# Designing a nanobody against a Txe/YoeB family toxin

The target is a Txe/YoeB family addiction module toxin from Actinomycetota.

Target sequence: MPALTSIFFTHQAIADLEYWGKHNPDRLVKIGQLIDDAMKNPRKGIGLPKPLKYSLEGLWSRRITLEHRLVYSFDKTTLNIIQARHHYEDL

Starting nanobody, numbered sequentially rather than by an antibody scheme: QVQLAESGGGLVQPGGSLRLSCSASGGSAVILDDGWYRQAPGKQRELVASIFMFFDGKTNYADSVKGRFTISRDNVEKRVYLEMNNLKPEDTAVYYCNADSFRGEYWGQGTQVTVSS

Co-folded model of the target and the binder:
């Protein structure tokens, strides 16, 4: 199975995770589940994974809540967490 | 700033059990890796058990405690536990809770565990 073996976090992703840790730990738990599942298969699984288009091409999203998305990219070994708060269309 | 507090230490007879608890409070830090370390008099501090936030909560144990100790984590309540069974005199030490975060490493003050007849 071609599971990814490393996780990289952008500065924005770190800030988002710390926001959830402070303000809503249940959402941080959900985000951890989404990340672990994406490590197993970044293209399918929980959270309705989908590839993003246009200026965000090469990125993927999974749903945290109606208003919030986990946005990421990946290569053969590494999952790159880009952001974990807000909707990507707000960028 | 994360603050860690251990509890559950004490005196126990060989073959007995103890459950250590570590609570985390304060700050906005996200805890990525939790662990229990121990230090016996005259010895270096050694890793006892660790548990990751990721990789399905992957655990790691020192060979000397495998099968006897179990680490677990409650991410919502920010608590980490060490269930210690079949305790031996060589398990006597001060046990420290440790947490790694994006912003650095934190240590508890330690709790004494004494296994004696």
């Amino acid at each position: 199975m071609p599971a990814l073996t490393s996780i990289f976090f952008t500065h924005q992703a770190i800030a988002d995770l710390e926001y959830w840790g402070k303000h809503n730990p249940d959402r941080l738990v959900k985000i951890g589940q989404l990340i672990d599942d994406a490590m197993k298969n970044p293209r399918k699984g929980i959270g309705l994974p989908k590839p993003l288009k246009y200026s965000l091409e090469g990125l993927w999203s999974r749903r945290i809540t109606l208003e919030h998305r986990l946005v990421y990219s990946f290569d053969k070994t590494t999952l790159n967490i880009i952001q974990a708060r807000h909707h990507y269309e707000d960028l | 700033q994360v603050q860690l507090a251990e509890s559950g230490g004490g005196l126990v007879q060989p073959g007995g059990s103890l459950r250590l608890s570590c609570s985390a409070s304060g700050g906005s830090a996200v805890i990525l890796d939790d662990g229990w370390y121990r230090q016996a008099p005259g010895k270096q501090r050694e890793l006892v058990a660790s548990i990751f936030m990721f990789f399905d909560g992957k655990t790691n144990y020192a060979d000397s405690v495998k099968g006897r100790f179990t680490i677990s984590r409650d991410n919502v309540e920010k608590r980490v536990y060490l269930e210690m069974n079949n305790l031996k005199p060589e398990d006597t030490a001060v046990y420290y809770c440790n947490a790694d975060s994006f912003r650095g490493e934190y240590w508890g003050q330690g709790t004494q565990v004494t296994v004696s007849s």

All structures and binding changes described here are computational predictions, not experimental observations.

## S28Y and F102H

Under S28Y and F102H together, binding is predicted to be worse, so the starting design remains the baseline. In that design, the binder's Ser28 (CDR1) rests against target Lys22, and its Phe102 (CDR3) lies on a hydrophobic patch formed by target Phe9, Ile14 and Leu17. The variant cannot be placed reliably on the target. Histidine may be too polar for the patch, but the paired mutations leave the cause open.

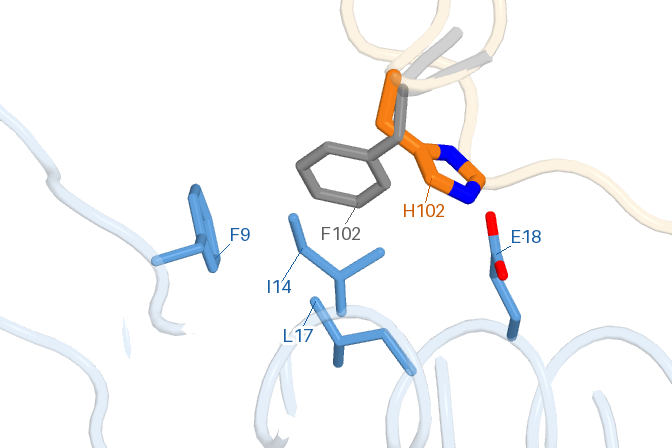
F102H laid onto the earlier design's pose near target Phe9, Ile14, Leu17 and Glu18, with the old side chain gray, the new one orange and target residues blue. In every panel, a dashed line is a polar contact in that particular model; some don't hold up in repeat predictions, and the text doesn't count them.

## S28G and M53F

The variant carrying S28G and M53F is predicted to bind far more tightly and becomes the baseline. The binder's Gly28 only grazes target Glu18 and Lys22. In CDR2, Phe53 keeps methionine's contact with target Leu28 and also reaches Gly32. A helical glycine leaves a shallow surface that a flat ring can cover, which may explain the gain, though neither mutation is isolated.

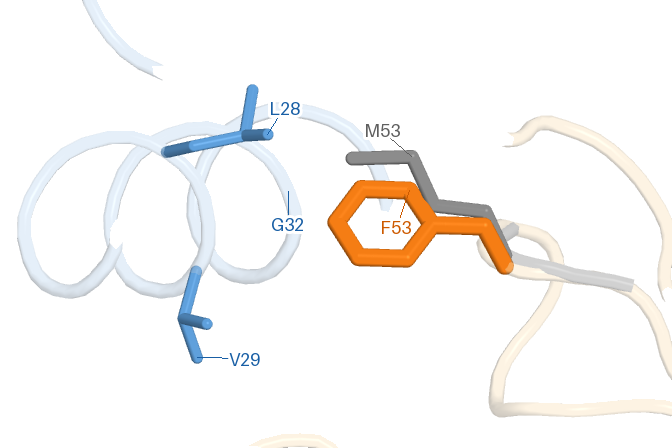
M53F beside target Leu28, Val29 and Gly32.

## F55I

For F55I, the prediction is far worse than the baseline, which stays. The binder's Phe55, in CDR2, lies against target Ile7 and Met39 and makes a backbone hydrogen bond to Asp36. With isoleucine, no dependable binding geometry emerges. It is also hydrophobic, but its shorter, branched shape probably cannot cover the same surface.

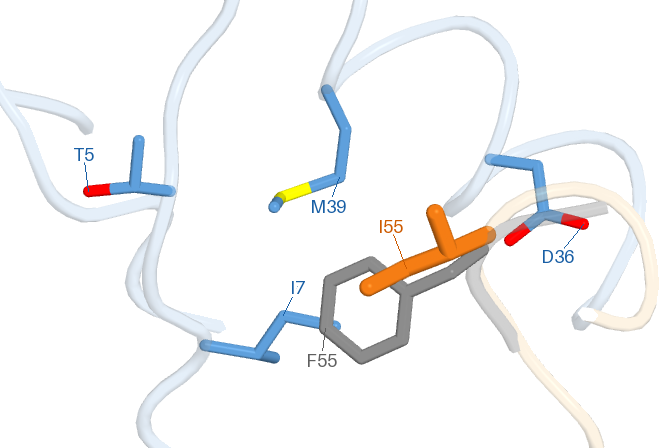
F55I among target Thr5, Ile7, Asp36 and Met39.

## F53L

Under F53L, computed binding is much worse, and the mutation is dropped. The binder's Leu53 loses the ring's contacts with target Leu28 and Gly32 and merely brushes Asp36. Binder Phe55 also leaves target Ile7, while framework Lys78 gains a hydrogen bond to the backbone of target Gly21. Losing the ring appears to unsettle neighbouring packing too.

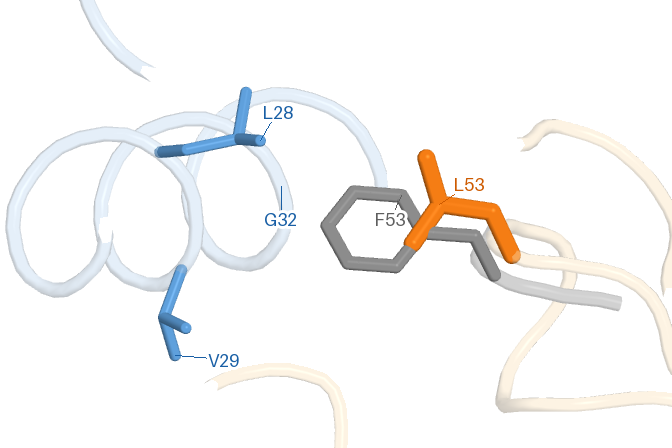
F53L beside target Leu28, Val29 and Gly32.

## F53Q

The F53Q variant is predicted to bind far less tightly than the baseline and is set aside. Its position on the target is uncertain. Glutamine's amide needs hydrogen-bond partners, and the surface at target Leu28 and Gly32 probably offers too few to repay the loss of the ring.

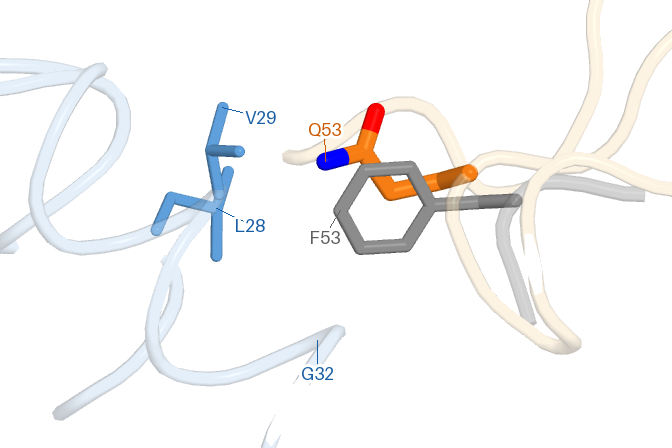
F53Q with target Leu28, Val29 and Gly32.

## F54K

F54K gives a far worse prediction, leaving the baseline unchanged. The binder's Phe54, in CDR2, sits among target Ile7, Phe9, Gly32 and Ile35, where strand and helix residues form a nonpolar surface. The lysine variant has no trustworthy pose, plausibly because it removes the ring and brings a charge into this setting.

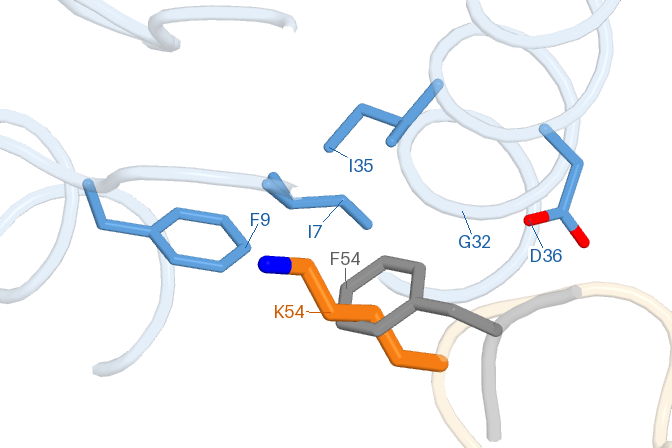
F54K laid onto the earlier design's pose, among target Ile7, Phe9, Gly32, Ile35 and Asp36.

## F102M

Under F102M, binding is expected to be much worse, so the binder keeps Phe102. The model cannot settle on a placement for this variant. Methionine is nonpolar but flexible, and may be a poor substitute for a broad, rigid ring against target Phe9, Ile14 and Leu17.

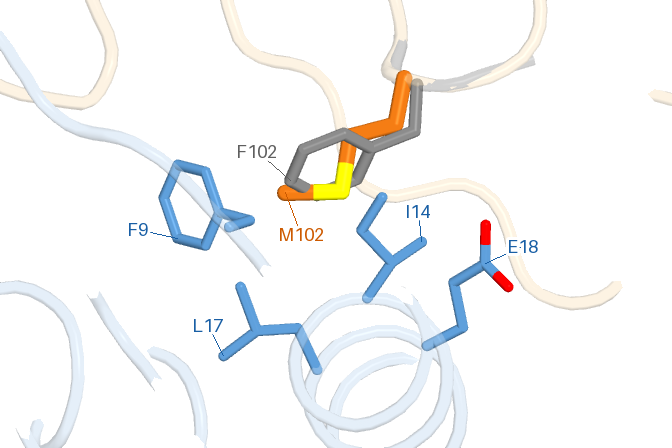
F102M near target Phe9, Ile14, Leu17 and Glu18.

## G28Y and F54M

The variant with G28Y and F54M is predicted to bind far less tightly, and neither mutation is kept. No reliable complex is obtained. The binder's Gly28 has only slight contact to lose, whereas its Phe54 is well surrounded by target residues. That makes F54M a natural suspect, but the bulky tyrosine could also contribute.

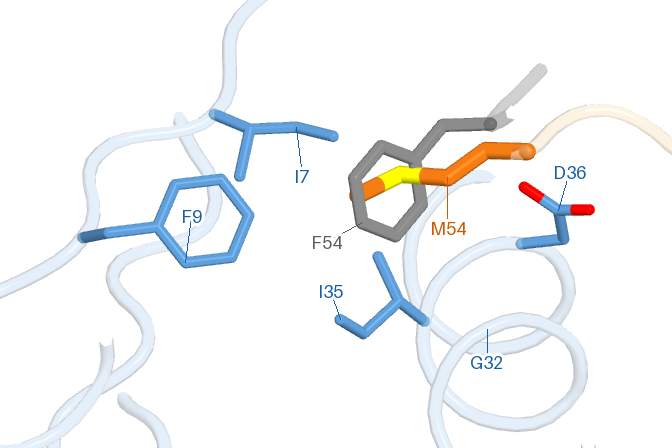
F54M among target Ile7, Phe9, Gly32, Ile35 and Asp36.

## F55S

With F55S, the computed result is far worse, and the baseline stands. The binder's Ser55 keeps the backbone hydrogen bond to target Asp36 but loses the packing against Ile7 and Met39. New contacts, from binder Phe54 to target Asp36 and from binder Lys78 to the target's Gly21 backbone, do not compensate. Together with F55I, this suggests that the ring itself matters here.

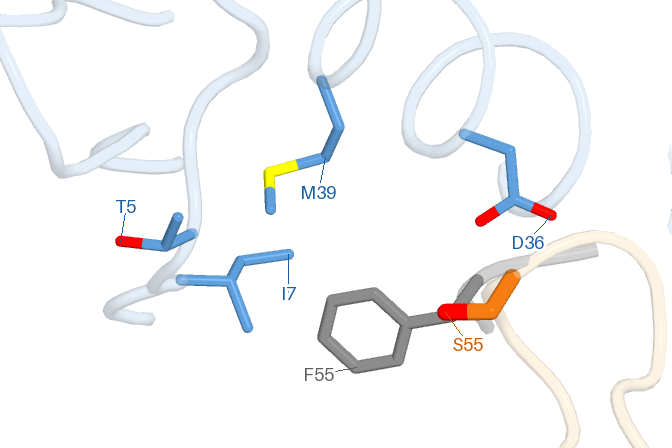
F55S among target Thr5, Ile7, Asp36 and Met39.

## D33E

Under D33E, predicted binding is better, and this variant becomes the baseline. The mutation lengthens a CDR1 side chain by one methylene and preserves its negative charge. Neither residue touches the target consistently, so the contacts do not explain the gain.

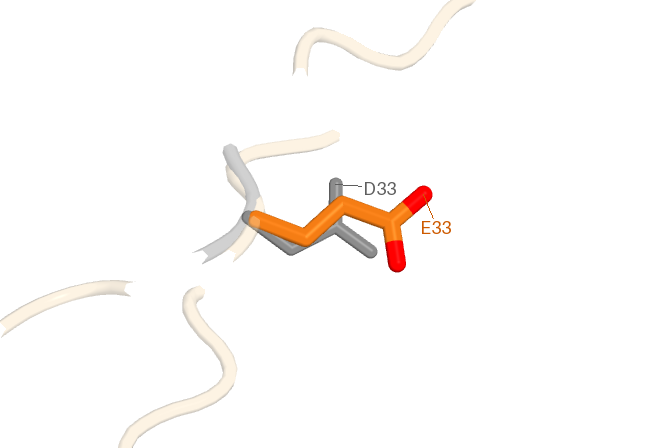
D33E, with no target residue close enough to be drawn.

## D56F

The D56F variant is predicted to bind about as tightly as the baseline and is not adopted. The binder's Asp56, in CDR2, forms a salt bridge with target Lys40 but sits near the like charge of target Asp36. Phenylalanine removes both interactions, rests against Asp36 and preserves the backbone hydrogen bond to it. The gains and losses may roughly cancel.

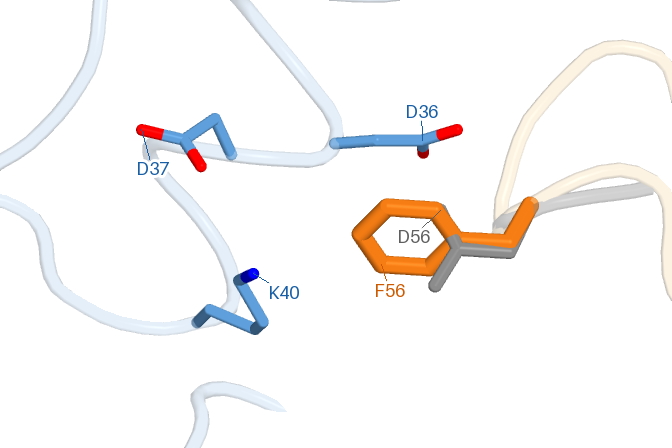
D56F near target Asp36, Asp37 and Lys40.

## F53H

For F53H, the prediction is far worse than the baseline, and the binder retains Phe53. The variant's pose is unresolved. Histidine is flat and aromatic, but also smaller and more polar, so a ring alone seems insufficient against target Leu28 and Gly32.

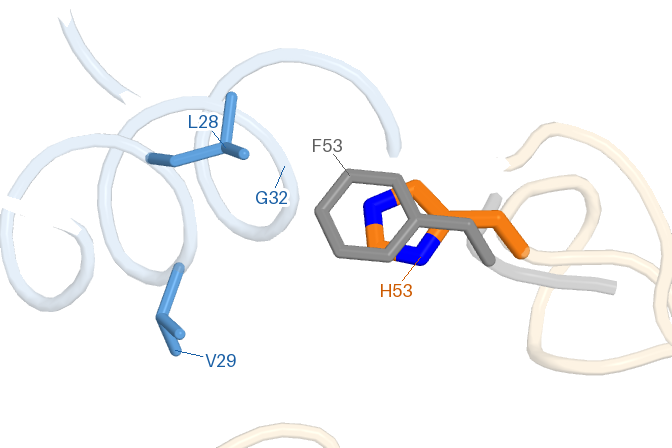
F53H beside target Leu28, Val29 and Gly32.

## F102M on the D33E baseline

Under F102M, now alongside D33E, predicted binding is much worse, and the mutation is again dropped. This time the binder's Met102 can be placed, and it touches target Phe9, Ile14 and Leu17 as phenylalanine does. Binder Arg103 gains packing against target Glu18, while binder Val30 loses target Leu28. Reaching the same residues need not mean fitting them equally well, and the ring probably fills this patch better.

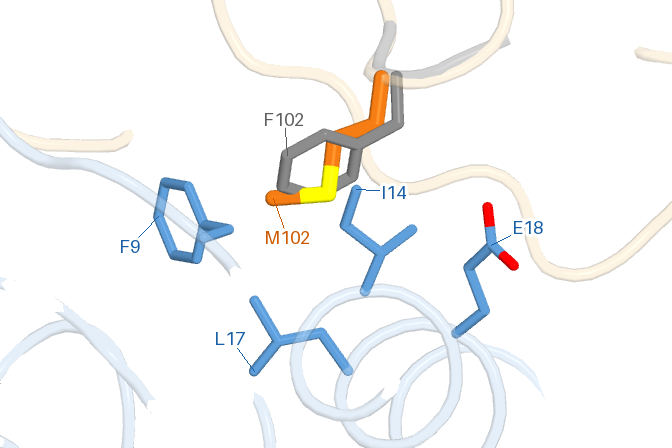
F102M with target Phe9, Ile14, Leu17 and Glu18.

## F53W and F55Y

The variant combining F53W and F55Y is predicted to bind far less tightly, so the baseline holds. The binder's Trp53 keeps target Leu28 and Gly32 and adds Leu17, and its Tyr55 retains the contacts of Phe55. Between them, binder Phe54 loses target Gly32. The larger indole may crowd its neighbour, or the tyrosine hydroxyl may be poorly accommodated; this pair cannot distinguish the two.

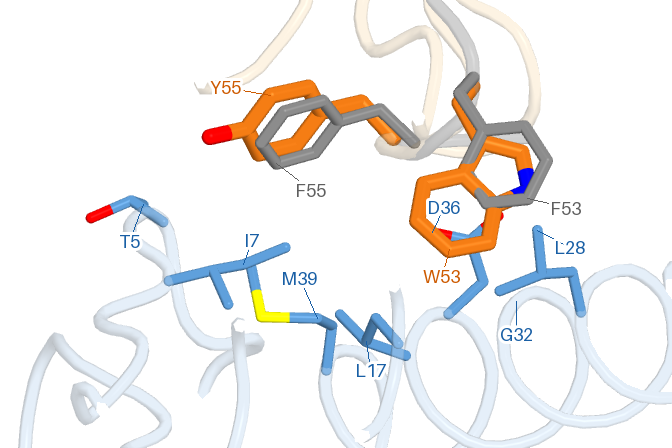
F53W and F55Y with target Ile7, Leu17, Leu28, Gly32, Asp36 and Met39.

## F54S and F102L

F54S with F102L gives a far worse prediction, and neither is carried forward. The model finds no convincing arrangement of the complex. Both mutations remove binder rings that touch target Phe9, so much of the hydrophobic contact is probably lost, though the share due to each is unknown.

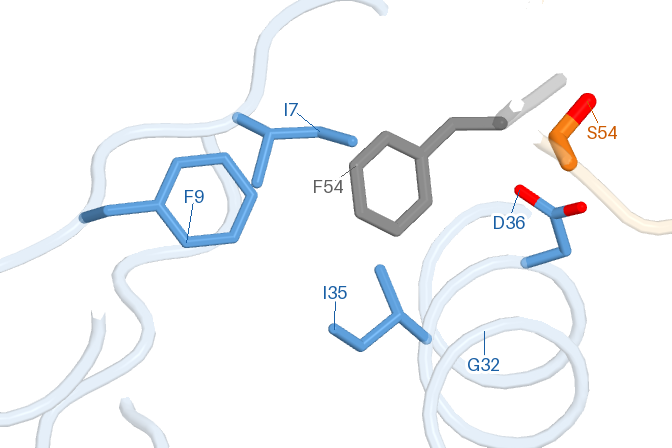
F54S laid onto the earlier design's pose, among target Ile7, Phe9, Gly32, Ile35 and Asp36.

## G28L

Under G28L, binding is predicted to be better, and the variant becomes the baseline. The binder's Gly28 skims target Glu18 and Lys22, whereas the leucine replacing it makes no lasting contact. Instead, the adjacent binder Ala29 gains contact with target Glu18. The benefit may be indirect, with the less flexible residue favoring a CDR1 shape that brings Ala29 closer.

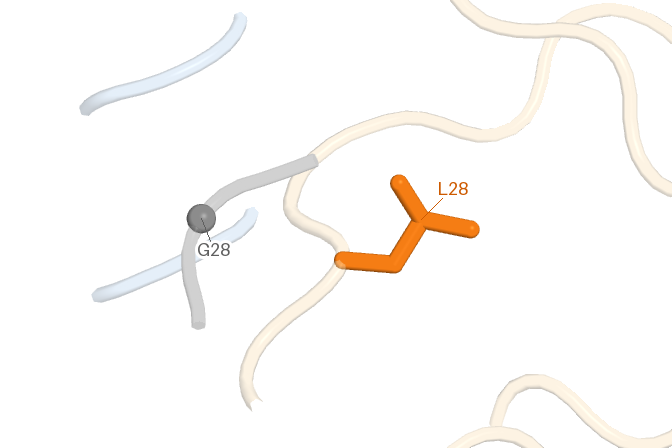
G28L with the old binder laid onto the new pose and no target residue close enough to be drawn.

## The final design

The best design overall carries S28L, D33E and M53F relative to the start. It is predicted to bind far better than the starting nanobody, and its interface is modelled with confidence.

Final sequence: QVQLAESGGGLVQPGGSLRLSCSASGGLAVILEDGWYRQAPGKQRELVASIFFFFDGKTNYADSVKGRFTISRDNVEKRVYLEMNNLKPEDTAVYYCNADSFRGEYWGQGTQVTVSS

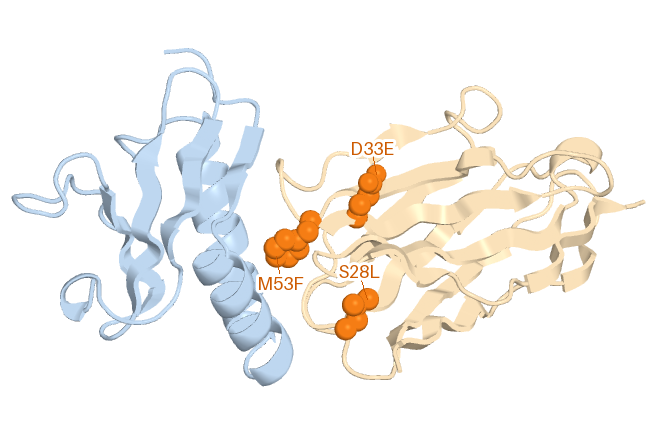
The whole final complex, with the target pale blue, the binder pale orange and side chains that differ from the start as orange spheres.

## What this target wants from a binder

The predictions favor phenylalanine at binder positions 53, 54, 55 and 102. Phe53 covers target Leu28 and Gly32, while Phe54 sits among target Ile7, Phe9, Gly32 and Ile35. Phe55 lies on target Ile7 and Met39, and Phe102 on target Phe9, Ile14 and Leu17.

Around these rings, the modelled binder uses small nonpolar CDR1 residues: Ala29 against target Glu18, Gly21 and Lys22, and Val30 against target Leu17, Glu18 and Leu28. Binder Arg103 forms a salt bridge with target Glu18, and binder Lys78 hydrogen-bonds to the target's Gly21 backbone, though none of these positions is mutated to test its importance. Binder positions 55 and 56 make backbone hydrogen bonds to target Asp36, and 56 accepts aspartate or phenylalanine about equally. The predictions also prefer leucine to glycine at binder position 28 and glutamate to aspartate at 33, without steady target contact at either.

The changes to avoid are those that replace the central rings. Single mutations to leucine, glutamine or histidine at 53, lysine at 54, isoleucine or serine at 55, and methionine at 102 all sharply weaken predicted binding, as does enlarging 53 and 55 together. The predictions thus favor the size and flat shape of phenylalanine, beyond hydrophobicity alone.